The starting design is a nanobody (VHH) of 126 residues, modelled against bacterial thioredoxin with all three of its CDR loops touching the target. Every structure and every effect on binding here is a prediction model's guess, presumably a reasonable one, and none has been measured.

Target sequence: MTTQDLTAEQFNATIENNDIVLVDFWASWCGPCRQFGPTFHASSEKHPDIVHAKVDTEAEQQLAAAAQIRSIPTLMAFKKGKLLFNQPGALPPAALEDLVQQIRDFDVEAAQPDQS

Starting design: EVQLVESGGGLVQAGGSLRLFCAASGFTFRNANMAWLRQAPGKRREWVADINFVGFTEYADSVKDRFTISRDNAKNTVSLQMNSLKPEDTAIYFCARLPLGYYGGPYYREDNVEYWGQGTQVTVSS

The two are predicted to dock like this:
């Protein structure tokens, strides 16, 4: 599949309604964001079962602030509605693929706090 | 119960090296984000380095290029290789577990740490 642009209004529903969501926070003036874009797009084609979302931080300033974005690009990964990965900086293709595989293998229920 | 047990501290001369270890138990280590922090005499605890569950690392500017954080998921350990040590590296070093999705780096806050180890003393003589 291809990447999808998210607005603040769509963000929570997208995270809640999909098993795995990757989010690229970016802006058009950002050189490293342009370098990461093709890598993120290629991942979206390889992994059509994973939502690859892009958030334009200039258009969605309140969302970017709520997500505590301090630099771009920033990549976040969610699984079953939980934020698992939050890293500023562009990833090389091999690193992004490795992240995808580790997210697929991540056991969200085993990571829950002990409530006893 | 969650336990973090540091080891490997000691006395070393400036320019020397030490390797710290943190043995973790009581949780699924391979899914955890881990960090090293330190507290010098008379100072607040400061973030030194962190490593997320995928293996991505971040370092404080003061230790970048001299310290290396790593993890061994088979042994449930996180380690800190400290090279080119300086007297200002003298501190108690703490292993810590960080929340899922946590990014420390420049935005580190002590109240985000989920669990602390007991600490291990590193002393660098001039």
């Amino acid at each position: 599949m291809t990447t999808q642009d998210l607005t603040a209004e769509q963000f929570n529903a997208t995270i809640e309604n999909n098993d795995i969501v990757l989010v690229d926070f970016w802006a058009s003036w950002c050189g490293p964001c342009r370098q990461f874009g093709p890598t993120f797009h290629a991942s979206s084609e390889k992994h059509p079962d994973i939502v690859h979302a892009k958030v334009d931080t200039e258009a969605e300033q309140q969302l970017a602030a709520a997500a505590q974005i301090r630099s771009i690009p920033t990549l976040m990964a969610f699984k079953k509605g939980k934020l698992l990965f939050n890293q500023p900086g562009a990833l090389p293709p091999a690193a992004l693929e490795d992240l995808v595989q580790q997210i697929r293998d991540f056991d969200v229920e085993a990571a829950q706090p002990d409530q006893s | 119960e969650v336990q973090l047990v540091e080891s490997g501290g000691g006395l070393v001369q400036a320019g020397g090296s030490l390797r710290l270890f943190c043995a973790a138990s009581g949780f699924t280590f391979r899914n955890a984000n881990m960090a090293w922090l330190r507290q010098a005499p008379g100072k607040r605890r400061e973030w030194v380095a962190d490593i997320n569950f995928v293996g991505f690392t971040e370092y404080a500017d003061s230790v970048k290029d001299r310290f290396t954080i790593s993890r061994d998921n088979a042994k449930n350990t996180v380690s800190l290789q400290m090279n080119s040590l300086k007297p200002e590296d003298t501190a108690i070093y703490f292993c810590a577990r960080l929340p899922l999705g946590y990014y420390g780096g420049p935005y580190y806050r002590e109240d985000n740490v989920e669990y602390w180890g007991q600490g291990t003393q590193v002393t660098v003589s001039s």

Residues are numbered sequentially along each chain, not by an antibody scheme. The binder's CDR2 presents a hydrophobic cluster: F53 lies against target L84, I103 and F106, V54 against target F85, L99 and Q102, and F56 against target F85, Q87 and L91. Binder N31 in CDR1 and L100 in CDR3 also meet target F106. Further along CDR3, the backbone of G101 hydrogen-bonds to target N86, Y103 rests on target P88, and Y107 on target R70. All mutations are in the binder, and each mutant is built on and compared with the running best, initially this design.

The first mutant, V54I/Y107G, ranks far worse. Isoleucine adds a carbon where valine fits against target F85, L99 and Q102, while glycine removes the ring that lies on target R70. The model can no longer place the binder reliably, so there are no new contacts to interpret, and either mutation could be responsible.

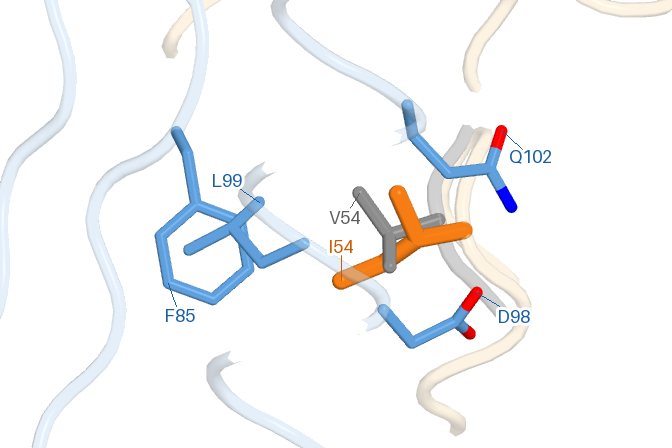
V54I is shown near target F85, D98, L99 and Q102, with the old side chain in gray, the new one in orange and target residues in blue. Each close-up shows one of several predicted models, with close polar atoms joined by dashes; a bond that most other predictions lack is treated as absent in the text.

With V54Y/Y107D, predicted binding is greatly reduced. A bulky phenol replaces the compact valine beside target F85, and a short carboxylate replaces the tyrosine on target R70. Aspartate could in principle pair with that arginine, but no trustworthy arrangement of the complex emerges to support the idea.

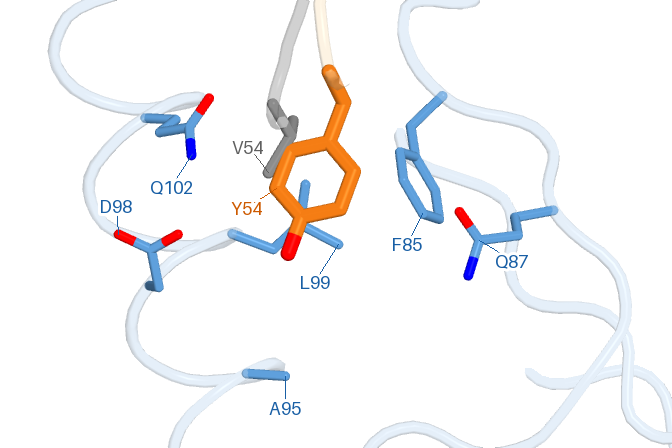
V54Y is shown with target F85, Q87, A95, D98, L99 and Q102.

Y103N leaves predicted binding essentially unchanged. This CDR3 position gives up its ring contact with target P88, and the smaller amide instead touches target N86 and hydrogen-bonds to it. One interaction seems to compensate for the other, and the starting design remains the running best.

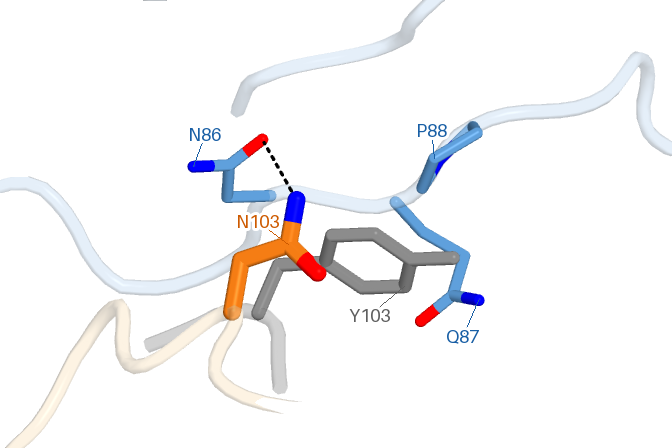
Y103N is shown beside target N86, Q87 and P88.

N31Q/Y103N comes out ahead in the prediction and becomes the running best. In CDR1, Q31 keeps the contact with target F106 and adds a hydrogen bond to the backbone of target D107, while position 103 again trades target P88 for N86. Because Y103N alone is neutral, the gain points to N31Q, at least in this combination. Glutamine carries the same amide as asparagine on a chain one methylene longer, which plausibly brings the target backbone within reach.

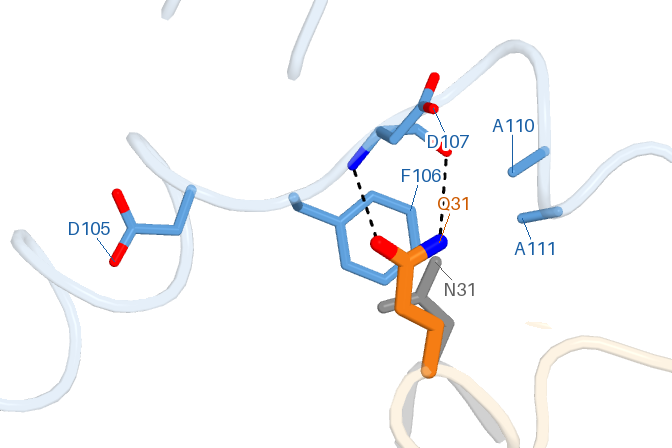
N31Q is shown with target D105, F106, D107, A110 and A111.

F53M gives a much poorer predicted binder. In the running best, this CDR2 phenylalanine sits against target L84 and F106; with methionine, the model finds no convincing way to seat the nanobody. Methionine is hydrophobic but flexible, so this patch appears to need the broad, rigid face of a ring.

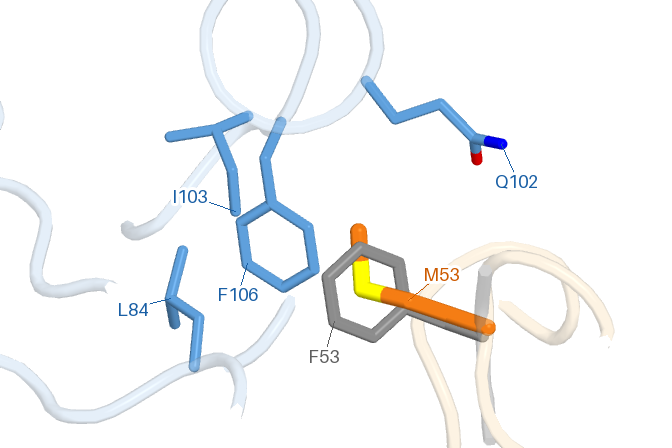
F53M, laid onto the earlier design's pose, is shown with target L84, Q102, I103 and F106.

The mutant L100R/N103T ranks worse. Binder L100 shares the target L84 and F106 patch with F53, and arginine exchanges that packing for a hydrogen bond to the backbone of target V108. At position 103, where asparagine leans on target N86, threonine hydrogen-bonds to that residue and touches target P88. Putting a charge in place of leucine on a nonpolar patch is a likely cost, although the two mutations are not tested separately.

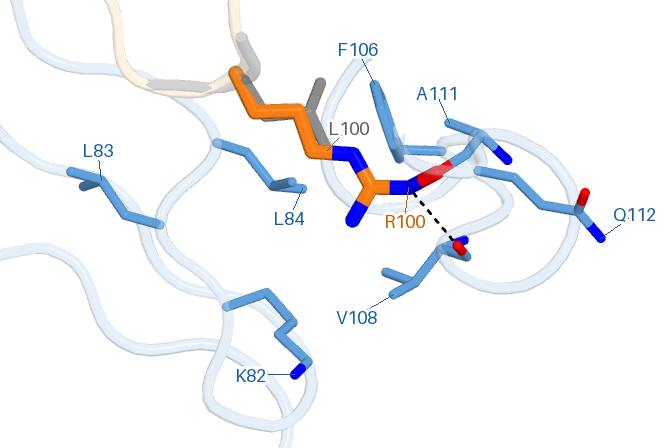
L100R is shown among target residues including L83, L84, F106 and V108.

Predicted binding is improved by E58N/G104P, and both mutations are carried forward. In CDR2, E58 only grazes target Q87, whereas the shorter, neutral asparagine hydrogen-bonds to it. In CDR3, G104 has no consistent partner, whereas proline lies against target N86 and P88, though neighbouring binder N103 loses its packing on N86. Proline also restricts the backbone, which may help hold the loop in shape. Each mutation adds an interaction, and their shares of the gain cannot be separated here.

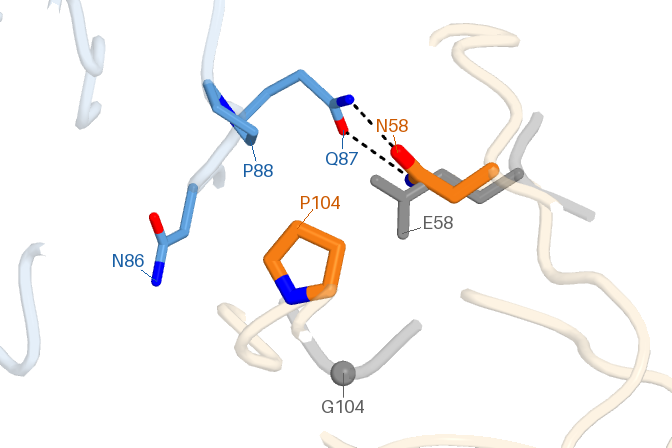
G104P and E58N are shown along target N86, Q87 and P88.

Q31N/N103G falls far behind in the prediction. Shortened to asparagine again, residue 31 keeps target F106 and touches A111, but loses both its packing on target D107 and the hydrogen bond to that backbone. Binder N103 only brushes target Q68 and N86, and glycine retains just a faint touch on N86. The loss at 31 agrees with the earlier case for glutamine, but glycine may also loosen CDR3, a cost that contacts would not reveal.

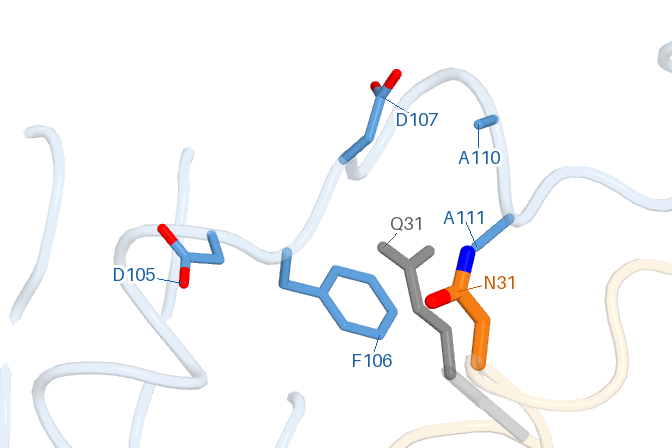
Q31N is shown with target D105, F106, D107, A110 and A111.

N103Y/P104H is a poorer predicted binder. Tyrosine settles against target N86 and P88, making more contact than the asparagine it replaces, but histidine at 104 holds none of proline's contacts with those same residues. Covering this surface from the adjacent position apparently does not make up for the proline.

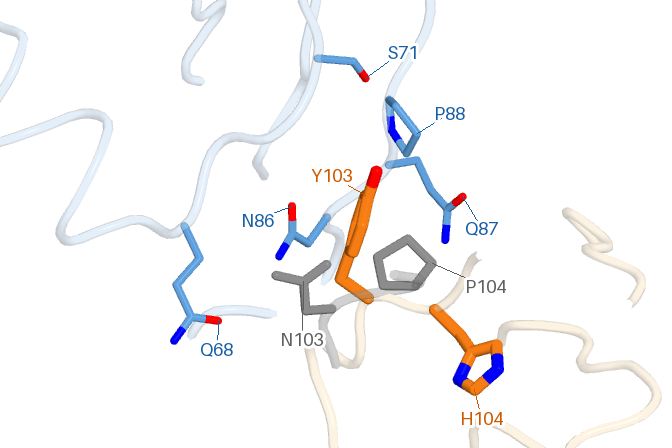
N103Y and P104H are shown with target Q68, S71, N86, Q87 and P88.

L98W reduces predicted binding. Neither leucine nor tryptophan at this position near the base of CDR3 makes a lasting contact with the target, so the contacts do not explain the result. The large indole might disturb the binder's own packing beneath the loop.

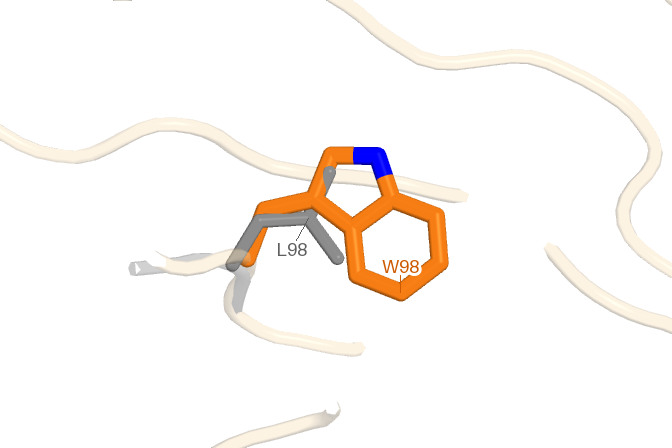
L98W is shown with no target residue close enough to be drawn.

P104Q ranks worse than the running best. Glutamine loses proline's contacts with target N86 and P88. Elsewhere in the loop, binder G101 recovers its backbone hydrogen bond to target N86, which has lapsed in the running best, and binder N103 packs against N86 again, yet these do not compensate. This single mutation shows that proline is preferred over glutamine here, probably for its compact packing, its rigidity or both.

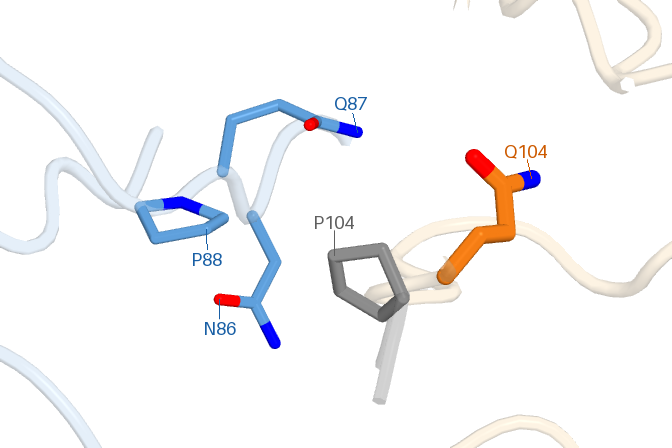
P104Q is shown beside target N86, Q87 and P88.

N33D yields a better predicted binder and joins the running best. This CDR1 position has no stable contact with the target as either amide or carboxylate. The differences appear in CDR3, where the G101 backbone regains its hydrogen bond to target N86 and N103 forms one to the backbone of N86. The aspartate may act indirectly on how CDR3 sits, although the contacts do not show how.

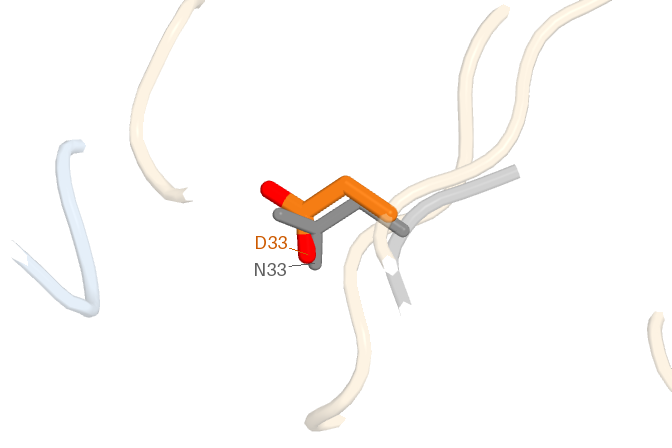
N33D is shown without target residues, as none lies near enough to be drawn.

N52R/G101A ranks about the same, and neither mutation is kept. In CDR2, N52 skims target F85 and Q87, and arginine skims only Q87. Alanine at 101 preserves the backbone hydrogen bond to target N86 and adds packing against target L83, L84 and F85. Hydrogen bonds also appear from the binder's V54 backbone to target Q102 and from binder N103 to target Q87, while binder L100 loses target L84. Extra contacts need not improve a prediction: here the lost leucine packing or the bulky arginine may offset them.

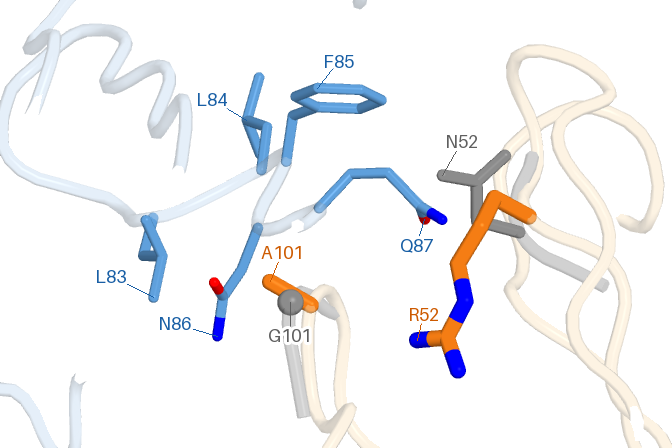
G101A and N52R are shown along target L83, L84, F85, N86 and Q87.

F56L/N58Y comes out behind in the prediction. Leucine at 56 still meets target F85 and Q87 but no longer reaches L91. Tyrosine at 58 exchanges the hydrogen bond to target Q87 for contact with P88. A new hydrogen bond from binder Y115 to the backbone of target D114 does not rescue the mutant. Either the shorter hydrophobic reach or the missing amide could account for the decline.

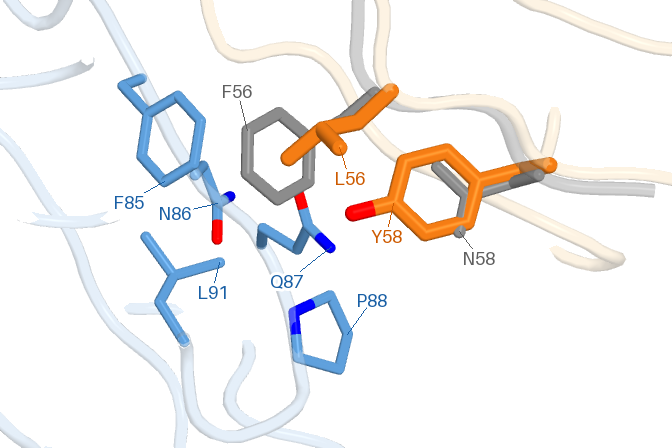
F56L and N58Y are shown with target F85, N86, Q87, P88 and L91.

For Q31S/Y107D, predicted binding is reduced. Serine still touches target F106 but seems too short to reach target D107, losing both the packing and the backbone hydrogen bond. At binder position 107, aspartate gives up tyrosine's contact with target R70 and forms no steady salt bridge in return, so opposite charges alone do not ensure a pairing. Binder N103 gains packing on target N86, which is apparently too little to balance these losses.

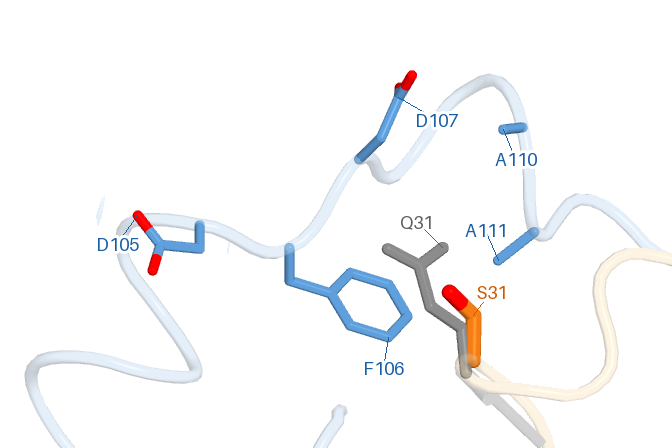
Q31S is shown with target D105, F106, D107, A110 and A111.

The best design overall carries N31Q/N33D/E58N/Y103N/G104P. It ranks far better than the starting design, and its interface is predicted with confidence.

Final design: EVQLVESGGGLVQAGGSLRLFCAASGFTFRQADMAWLRQAPGKRREWVADINFVGFTNYADSVKDRFTISRDNAKNTVSLQMNSLKPEDTAIYFCARLPLGYNPGPYYREDNVEYWGQGTQVTVSS

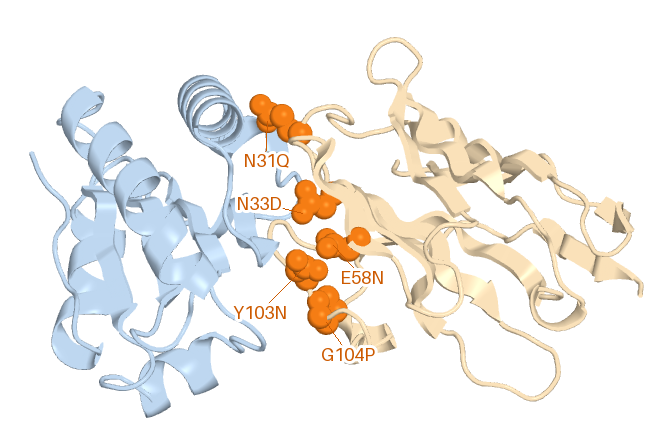
The final complex is shown with the target in pale blue, the binder in pale orange and the side chains that differ from the start as orange spheres.

Against this target, the predictions favor a hydrophobic centre bordered by well-placed hydrogen bonds. At the centre, an aromatic ring at binder position 53 and leucine at 100 cover target L84 and F106, a compact valine at 54 meets target F85 and Q102, and phenylalanine at 56 spans target F85, Q87 and L91. Further out, binder Y107 lies on target R70. The evidence is most direct for F53, since the others change only in double mutants.

Around that centre, the predictions favor neutral amides of suitable length: binder Q31 for the backbone of target D107, and N58 for target Q87. Target N86 is held by the binder's G101 backbone and by N103, although asparagine at 103 brings no gain alone. Proline at 104 and aspartate at 33 are also favored, perhaps for shaping the loops, as neither is among the final design's steady contacts.

The predictions argue against methionine at binder position 53, tryptophan at 98 and replacing the proline at 104. With the caution due to paired mutations, they also disfavor larger side chains at 54, shorter ones at 31 and 56, tyrosine at 58, arginine at 100, glycine at 103, and loss of the ring at 107.